Side-chain swaps in a minibinder against a Photorhabdus plasmid stabilization system protein

A tyrosine sits on a helix of the target, the Photorhabdus plasmid stabilization system protein, just beyond a strand that offers backbone pairing. The starting binder, 63 residues long, meets this site with three helices, a short strand and their connecting loops. The structures and binding effects described here may be plausible, but all are predictions, not measurements.

Target sequence: MIYKVQVAETAYQTLSIIEDYKVYTMGLEAAQNLVDDLLIESSRLIGENPLAYGYSSMLLDKGIQFHQWFSKDRQFRAIYDVVGGEIQILAYASTNQDLITLLYQLLIIH

Starting binder: MKLRELLEKSKLKISEETRKRFQSFGEEITKTSGLEITVLPPGPYGNKVSRRFLEEMLDAFDN

Predicted complex (target, then binder):
């Protein structure tokens, strides 16, 4: 089966947010490589088997059925949904980041 | 309630340079993935997906 992967604008913005704060610890080039790898790795692995990764338990408690994918080093995650034959990557975050904080970051904008 | 006010004022934007960088990787993944995946570039449909995501999150966290 061929899946279409749509990366949402919120997902691109959260990648940019991660890049911005990582610049201070690892420098621009390394930060850009980190988020580029997150996008490439998550899109490929989620696209290959979107049902392999479970739901966020916190979002399930709120009645929302979004999946999470974790990076190999488990420092980051991608939040995504499967709608029909389409995969929708909604946001990226560090593994321990609270999702309400993520929502504030997206809504305040940088 | 404060979150809903922020949503109405929200500007879901990234710089054009950053958008082009991410778009080029989406195109690269599509070209190298074979027949099993296709990664769509950023576009108007992505804005609808993002709006739905934000509204669902707001509904969930409002109660």
């Amino acid at each position: 089966m061929i899946y279409k992967v749509q990366v949402a604008e919120t997902a691109y913005q959260t990648l940019s947010i991660i890049e911005d704060y990582k610049v201070y610890t690892m420098g621009l080039e390394a930060a850009q490589n980190l988020v580029d790898d997150l996008l490439i790795e998550s899109s490929r692995l989620i696209g290959e088997n979107p049902l392999a990764y479970g739901y966020s338990s916190m979002l399930l408690d709120k009645g929302i059925q979004f999946h999470q994918w974790f990076s190999k080093d488990r420092q980051f995650r991608a939040i995504y949904d499967v709608v029909g034959g389409e995969i929708q990557i909604l946001a990226y975050a560090s593994t321990n980041q609270d999702l309400i904080t993520l929502l504030y970051q997206l809504l305040i904008i940088h | 309630m404060k979150l809903r006010e922020l949503l109405e004022k929200s500007k879901l934007k990234i710089s054009e340079e950053t958008r082009k960088r991410f778009q080029s990787f989406g195109e690269e993944i599509t070209k190298t993935s074979g027949l099993e995946i296709t990664v769509l570039p950023p576009g108007p449909y992505g804005n609808k997906v993002s709006r739905r995501f934000l509204e669902e999150m707001l509904d969930a966290f409002d109660n």

Trial 1 swaps binder residues R21→P, E36→W, Y45→F and G46→N. For this variant, predicted binding deteriorates. It cannot be placed reliably on the target, so its contacts are unknown. Proline may distort the binder's second helix, and it cannot replace the arginine's salt bridges to target E19 and D36. The start remains the running best.

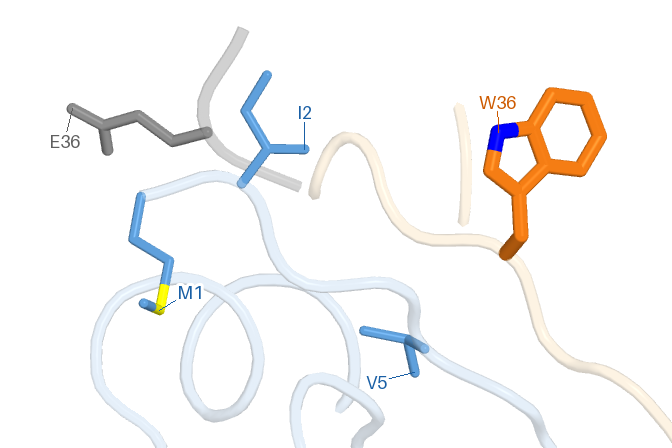
E36→W, laid onto the earlier pose near target M1, I2 and V5, with the old side chain gray, the new one orange and target residues blue. Dashes in these pictures mark polar contacts in a single prediction; the text follows the consensus of the predictions, so the two can differ.

Trial 2 makes T38→V and L58→V. The modelled complex binds more tightly than the running best, and both swaps carry forward. In the binder's strand, the backbone at 38 now pairs with target V5 and V7 instead of Y3 and V5, while position 58 still touches target L103. Valine's preference for strands may favor this pairing, though neither swap is tested alone.

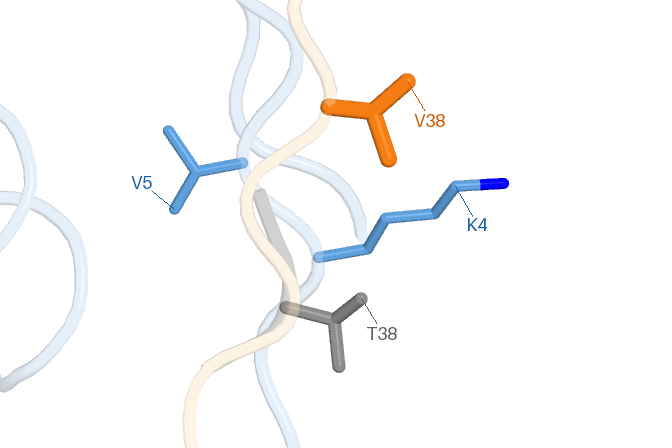
T38→V beside target K4 and V5, with the old binder laid onto the new pose.

Trial 3 pairs F22→I with P42→V. Under these swaps, computed affinity moves downward. From the second helix, binder F22 reaches target Y12, L15, V35 and L39, whereas isoleucine reaches only Y12. Loop position 42 merely grazes the target either way, so an underfilled hydrophobic pocket is the likelier cause.

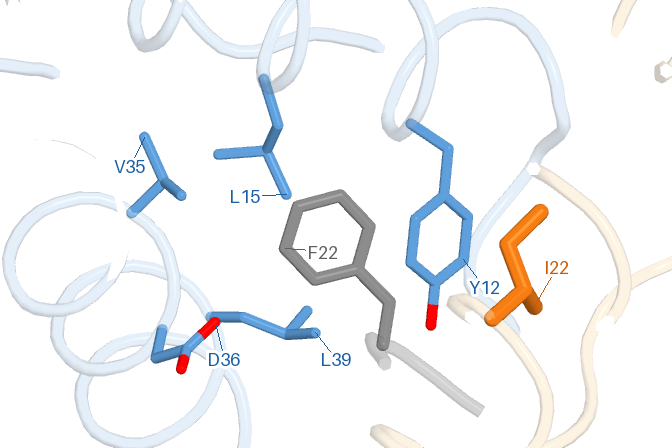
F22→I among target Y12, L15, V35, D36 and L39.

With R21→E and F22→L applied in trial 4, predicted binding is reduced. Glutamate gives up the salt bridges to target E19 and D36, whose charge it shares, and leucine keeps only target Y12. Either loss could account for the result.

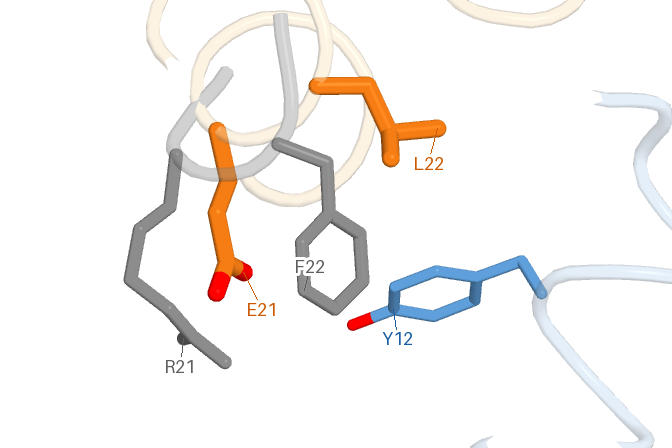
F22→L and R21→E near target Y12, with the old binder laid onto the new pose.

Trial 5 tests M57→L alone, and the swap is harmful to modelled binding. In the binder's third helix, methionine spans target L59 and L103, while leucine touches only L103. The longer, unbranched chain seems to fit better in this setting.

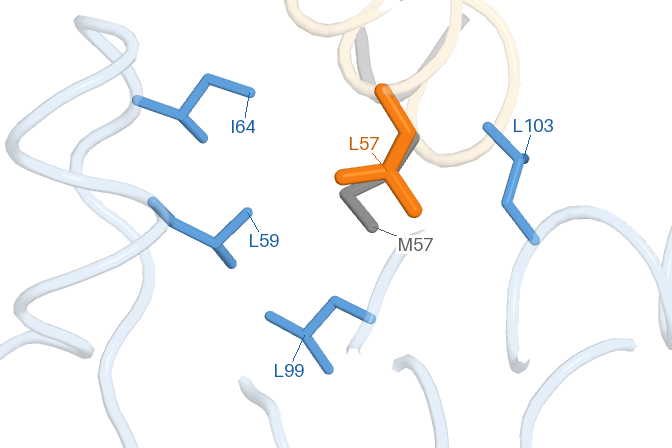
M57→L among target L59, I64, L99 and L103.

Given F25→I in trial 6, expected binding rises, and the swap joins the running best. On the second helix, isoleucine keeps the ring's contacts with target D36 and I40 and adds L39. A compact, branched side chain apparently nests better against this target helix.

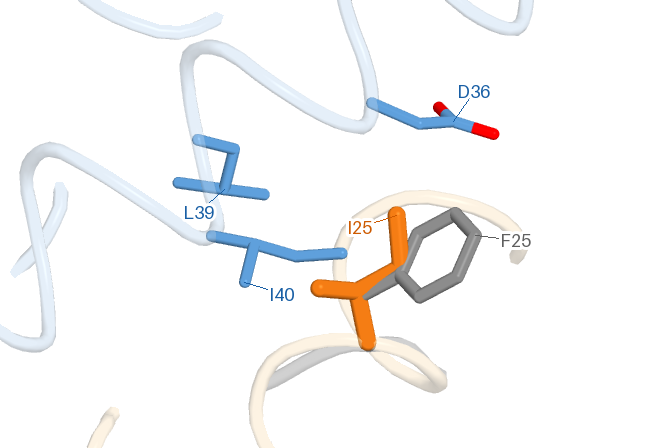
F25→I against target D36, L39 and I40.

Trial 7 combines I29→V, G34→I, I37→Y and L40→F. For this variant, predicted binding deteriorates sharply, and no dependable structure of the complex emerges. In the running best, binder I37 lies against target V5 and S43, and binder L40 against target Q6 and V7. Aromatic rings might crowd the paired strands, but the other swaps could share the blame.

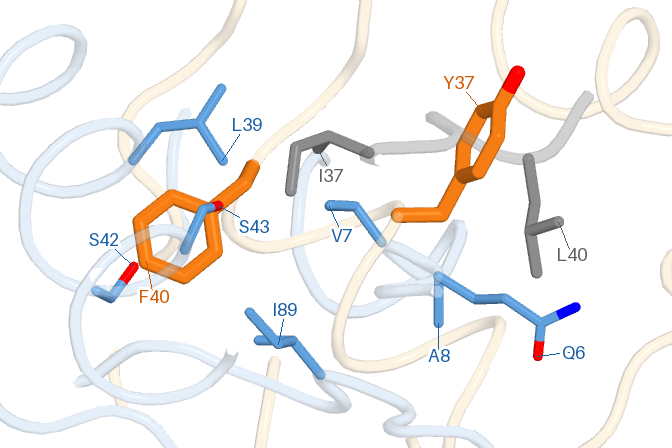
L40→F and I37→Y, laid onto the earlier pose near target Q6, V7, A8, L39 and S43.

Trial 8 makes I14→V, E36→D, V39→I and M57→L. The complex is predicted to bind about as tightly as the running best, which stands. Binder position 14 trades target S16 for Q13, position 36 stays paired with target V5, and position 39 keeps target V7 and Y12. Binder L57 again misses target L59, so that cost may be offset here.

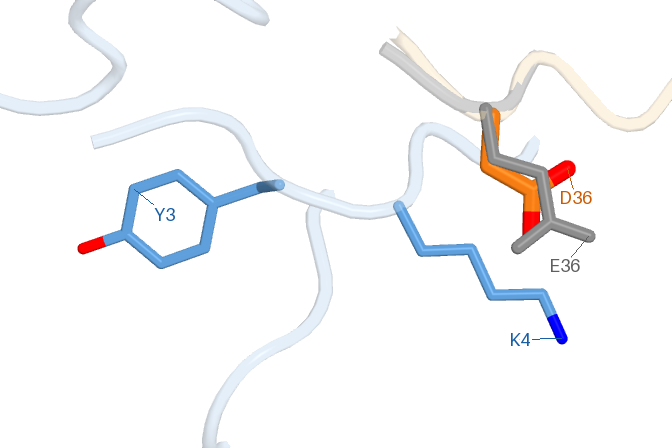
E36→D beside target Y3 and K4.

Under L12→K in trial 9, computed affinity hardly moves, and the swap is not kept. The loop leucine rests on target E9 and T10, while lysine only brushes target Q13 and L106. Binder K13 also loses its backbone hydrogen bond to target Q13, suggesting that these loop contacts contribute little.

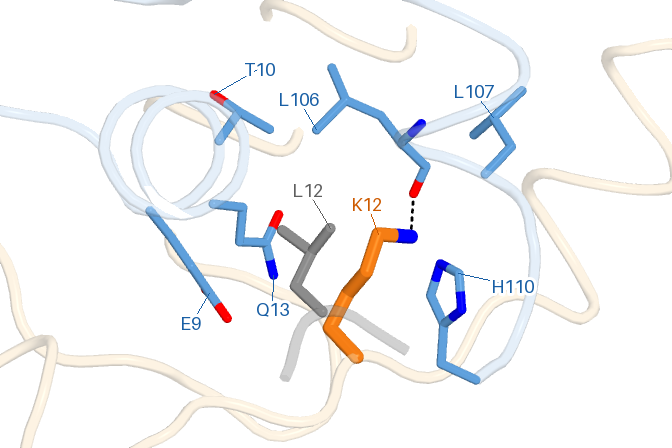
L12→K near target E9, T10, Q13 and L106.

With V39→E applied in trial 10, modelled binding is reduced. The strand valine covers target V7 and Y12. Glutamate keeps only Y12 and brings its negative charge close to target E9, while binder L40 loses its backbone pairing with target V7. Repulsion and a loosened strand probably outweigh a new salt bridge from binder R19 to target E9.

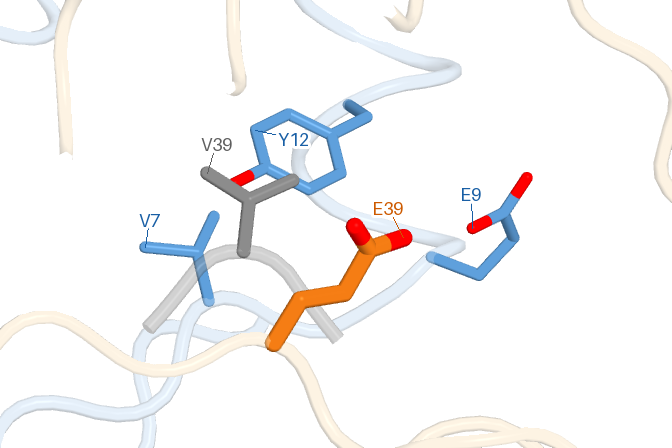
V39→E beside target V7, E9 and Y12.

Trial 11 pairs R21→K with P42→M, which is very harmful to predicted binding. Lysine still bridges to target E19 and D36, though it loses the arginine's contact with Q32, and methionine settles against target E9 and Y12. These contacts do not explain so large a decline.

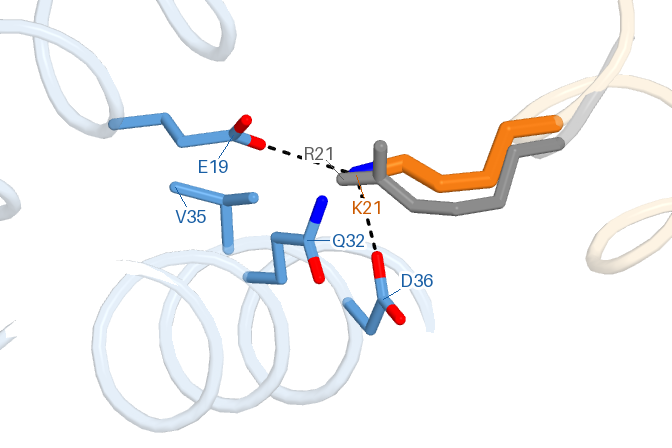
R21→K among target E19, Q32, V35 and D36.

Given R21→H, P41→D, R52→P and F53→M in trial 12, expected binding drops steeply. The variant's position on the target is uncertain, so only the old contacts offer clues. Binder R52 forms a salt bridge with target D81 and a hydrogen bond with Q88, and binder F53 sits among target T10, F66, L90 and A91. Proline could disrupt this stretch of the third helix, while a mostly neutral histidine at 21 would suit the target's acids poorly.

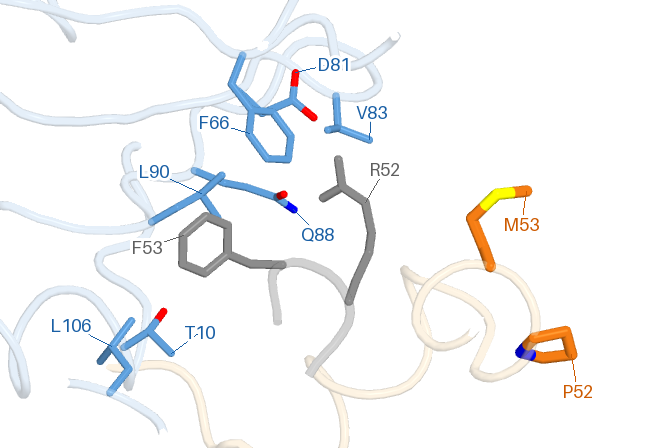
F53→M and R52→P, laid onto the earlier pose near target T10, F66, D81, Q88 and L90.

Trial 13 combines L6→M, R19→F, I29→L and P42→R. For this variant, predicted binding improves, and all four swaps carry forward. Where proline only grazes the target, binder R42 lies against target Y12 and makes a backbone hydrogen bond with it. Binder F19 and L29 keep their predecessors' partners, target Y12 and I40 respectively, and binder M6 keeps target Y104 and L107 but loses I108. Closer enclosure of Y12 may be the gain, although no swap is isolated.

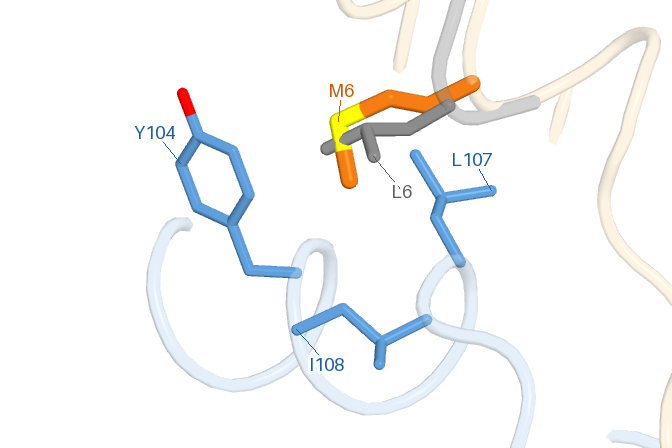
L6→M beside target Y104, L107 and I108.

Trial 14 makes L3→V and L40→Y. The modelled complex binds far less tightly than the running best. In the first helix, the shorter valine keeps target Y104 but loses L103, which binder F61 also releases. Tyrosine retains the backbone bonds at 40 and hydrogen-bonds to target Q6, but its packing shifts from target V7 to A8. Poorer hydrophobic fit at either site may be responsible.

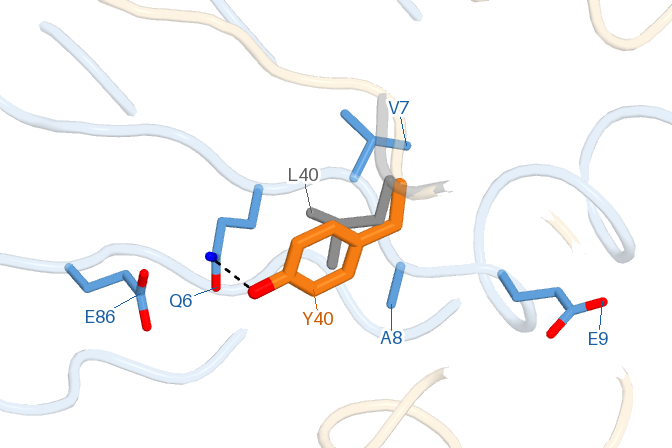
L40→Y near target Q6, V7, A8, E9 and E86.

Under K13→E and I14→V in trial 15, computed affinity is essentially unmoved, and the running best stands. Binder position 13 bonds to target Q13 through the backbone, which plausibly explains why it tolerates a charge reversal. Valine keeps target Y12 and again exchanges S16 for Q13.

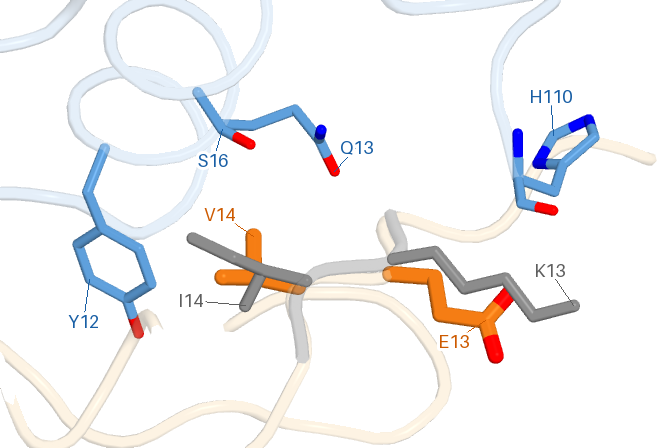
K13→E and I14→V near target Y12, Q13, S16 and H110.

With K11→A, V39→I, V49→L and S50→Q applied in trial 16, predicted binding is reduced. Binder S50 hydrogen-bonds to target T10 and to the backbone of E9 and T10, whereas glutamine bonds only to E9. Losing that close polar fit may outweigh the added reach of binder I39 to target L39 and of binder L49 to target L90. Position 11 has little contact to lose.

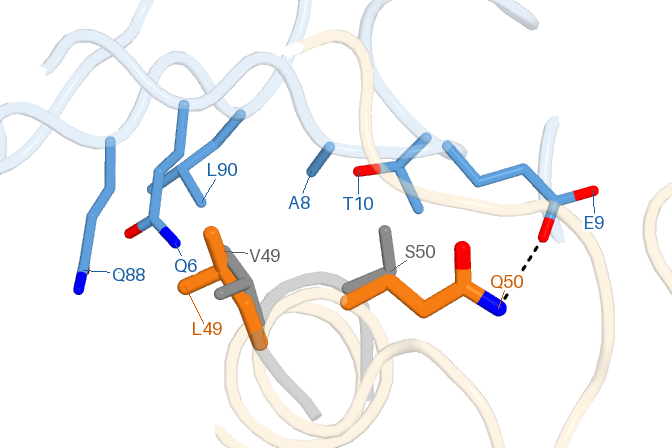
S50→Q and V49→L among target A8, E9, T10, Q88 and L90.

Trial 17 combines M6→L, K13→E, G43→S and E56→I, which together are inconsequential for modelled binding and are not kept. Binder positions 6 and 13 keep their partners, serine adds a backbone hydrogen bond with target E9, and isoleucine reaches target I64 as well as F66. Binder R52 loses its hydrogen bond to target Q88, so gains and losses may cancel.

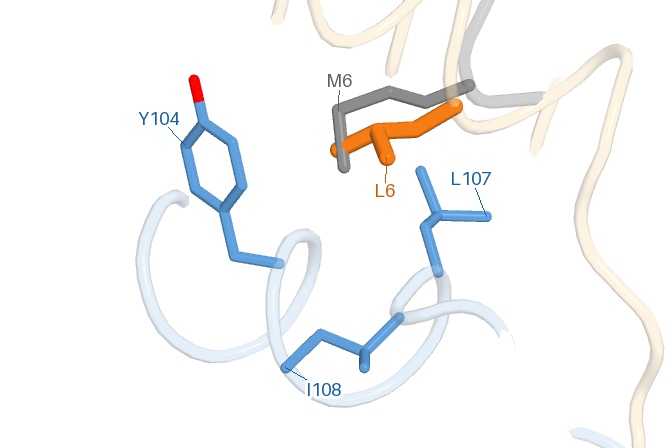
M6→L beside target Y104, L107 and I108.

The best design overall comes from trial 13 and is predicted to bind far better than the start. It carries L6→M, R19→F, F25→I, I29→L, T38→V, P42→R and L58→V.

Final binder: MKLREMLEKSKLKISEETFKRFQSIGEELTKTSGLEIVVLPRGPYGNKVSRRFLEEMVDAFDN

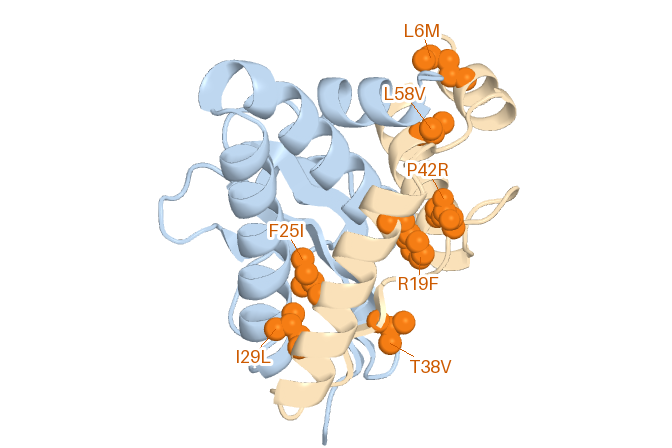
The whole final complex, with the target pale blue, the binder pale orange and side chains that differ from the start as orange spheres.

The predictions favor a binder that surrounds target Y12 and pairs a strand with target V5 and V7. On the binder's second helix, they favor arginine at 21 facing target E19 and D36, phenylalanine at 22 filling the pocket beside Y12, and isoleucine at 25. Along the strand and following loop, they favor valine at 38, valine or isoleucine at 39 and leucine at 40, with arginine at 42 supported only as part of a group. The third helix is best served by a small hydrogen-bonding serine at 50, arginine at 52 for target D81, phenylalanine at 53 and preferably methionine at 57, while hydrophobic side chains at binder positions 3, 6 and 61 cover target L103, Y104 and L107.

Binder loop positions 12 to 14 appear tolerant. The predictions argue against an acid at 39 near target E9 and, from combined swaps only, against prolines in the contact helices, smaller side chains at 3 or 22, aromatics at 37 or 40, glutamine at 50 and giving up the arginine at 21.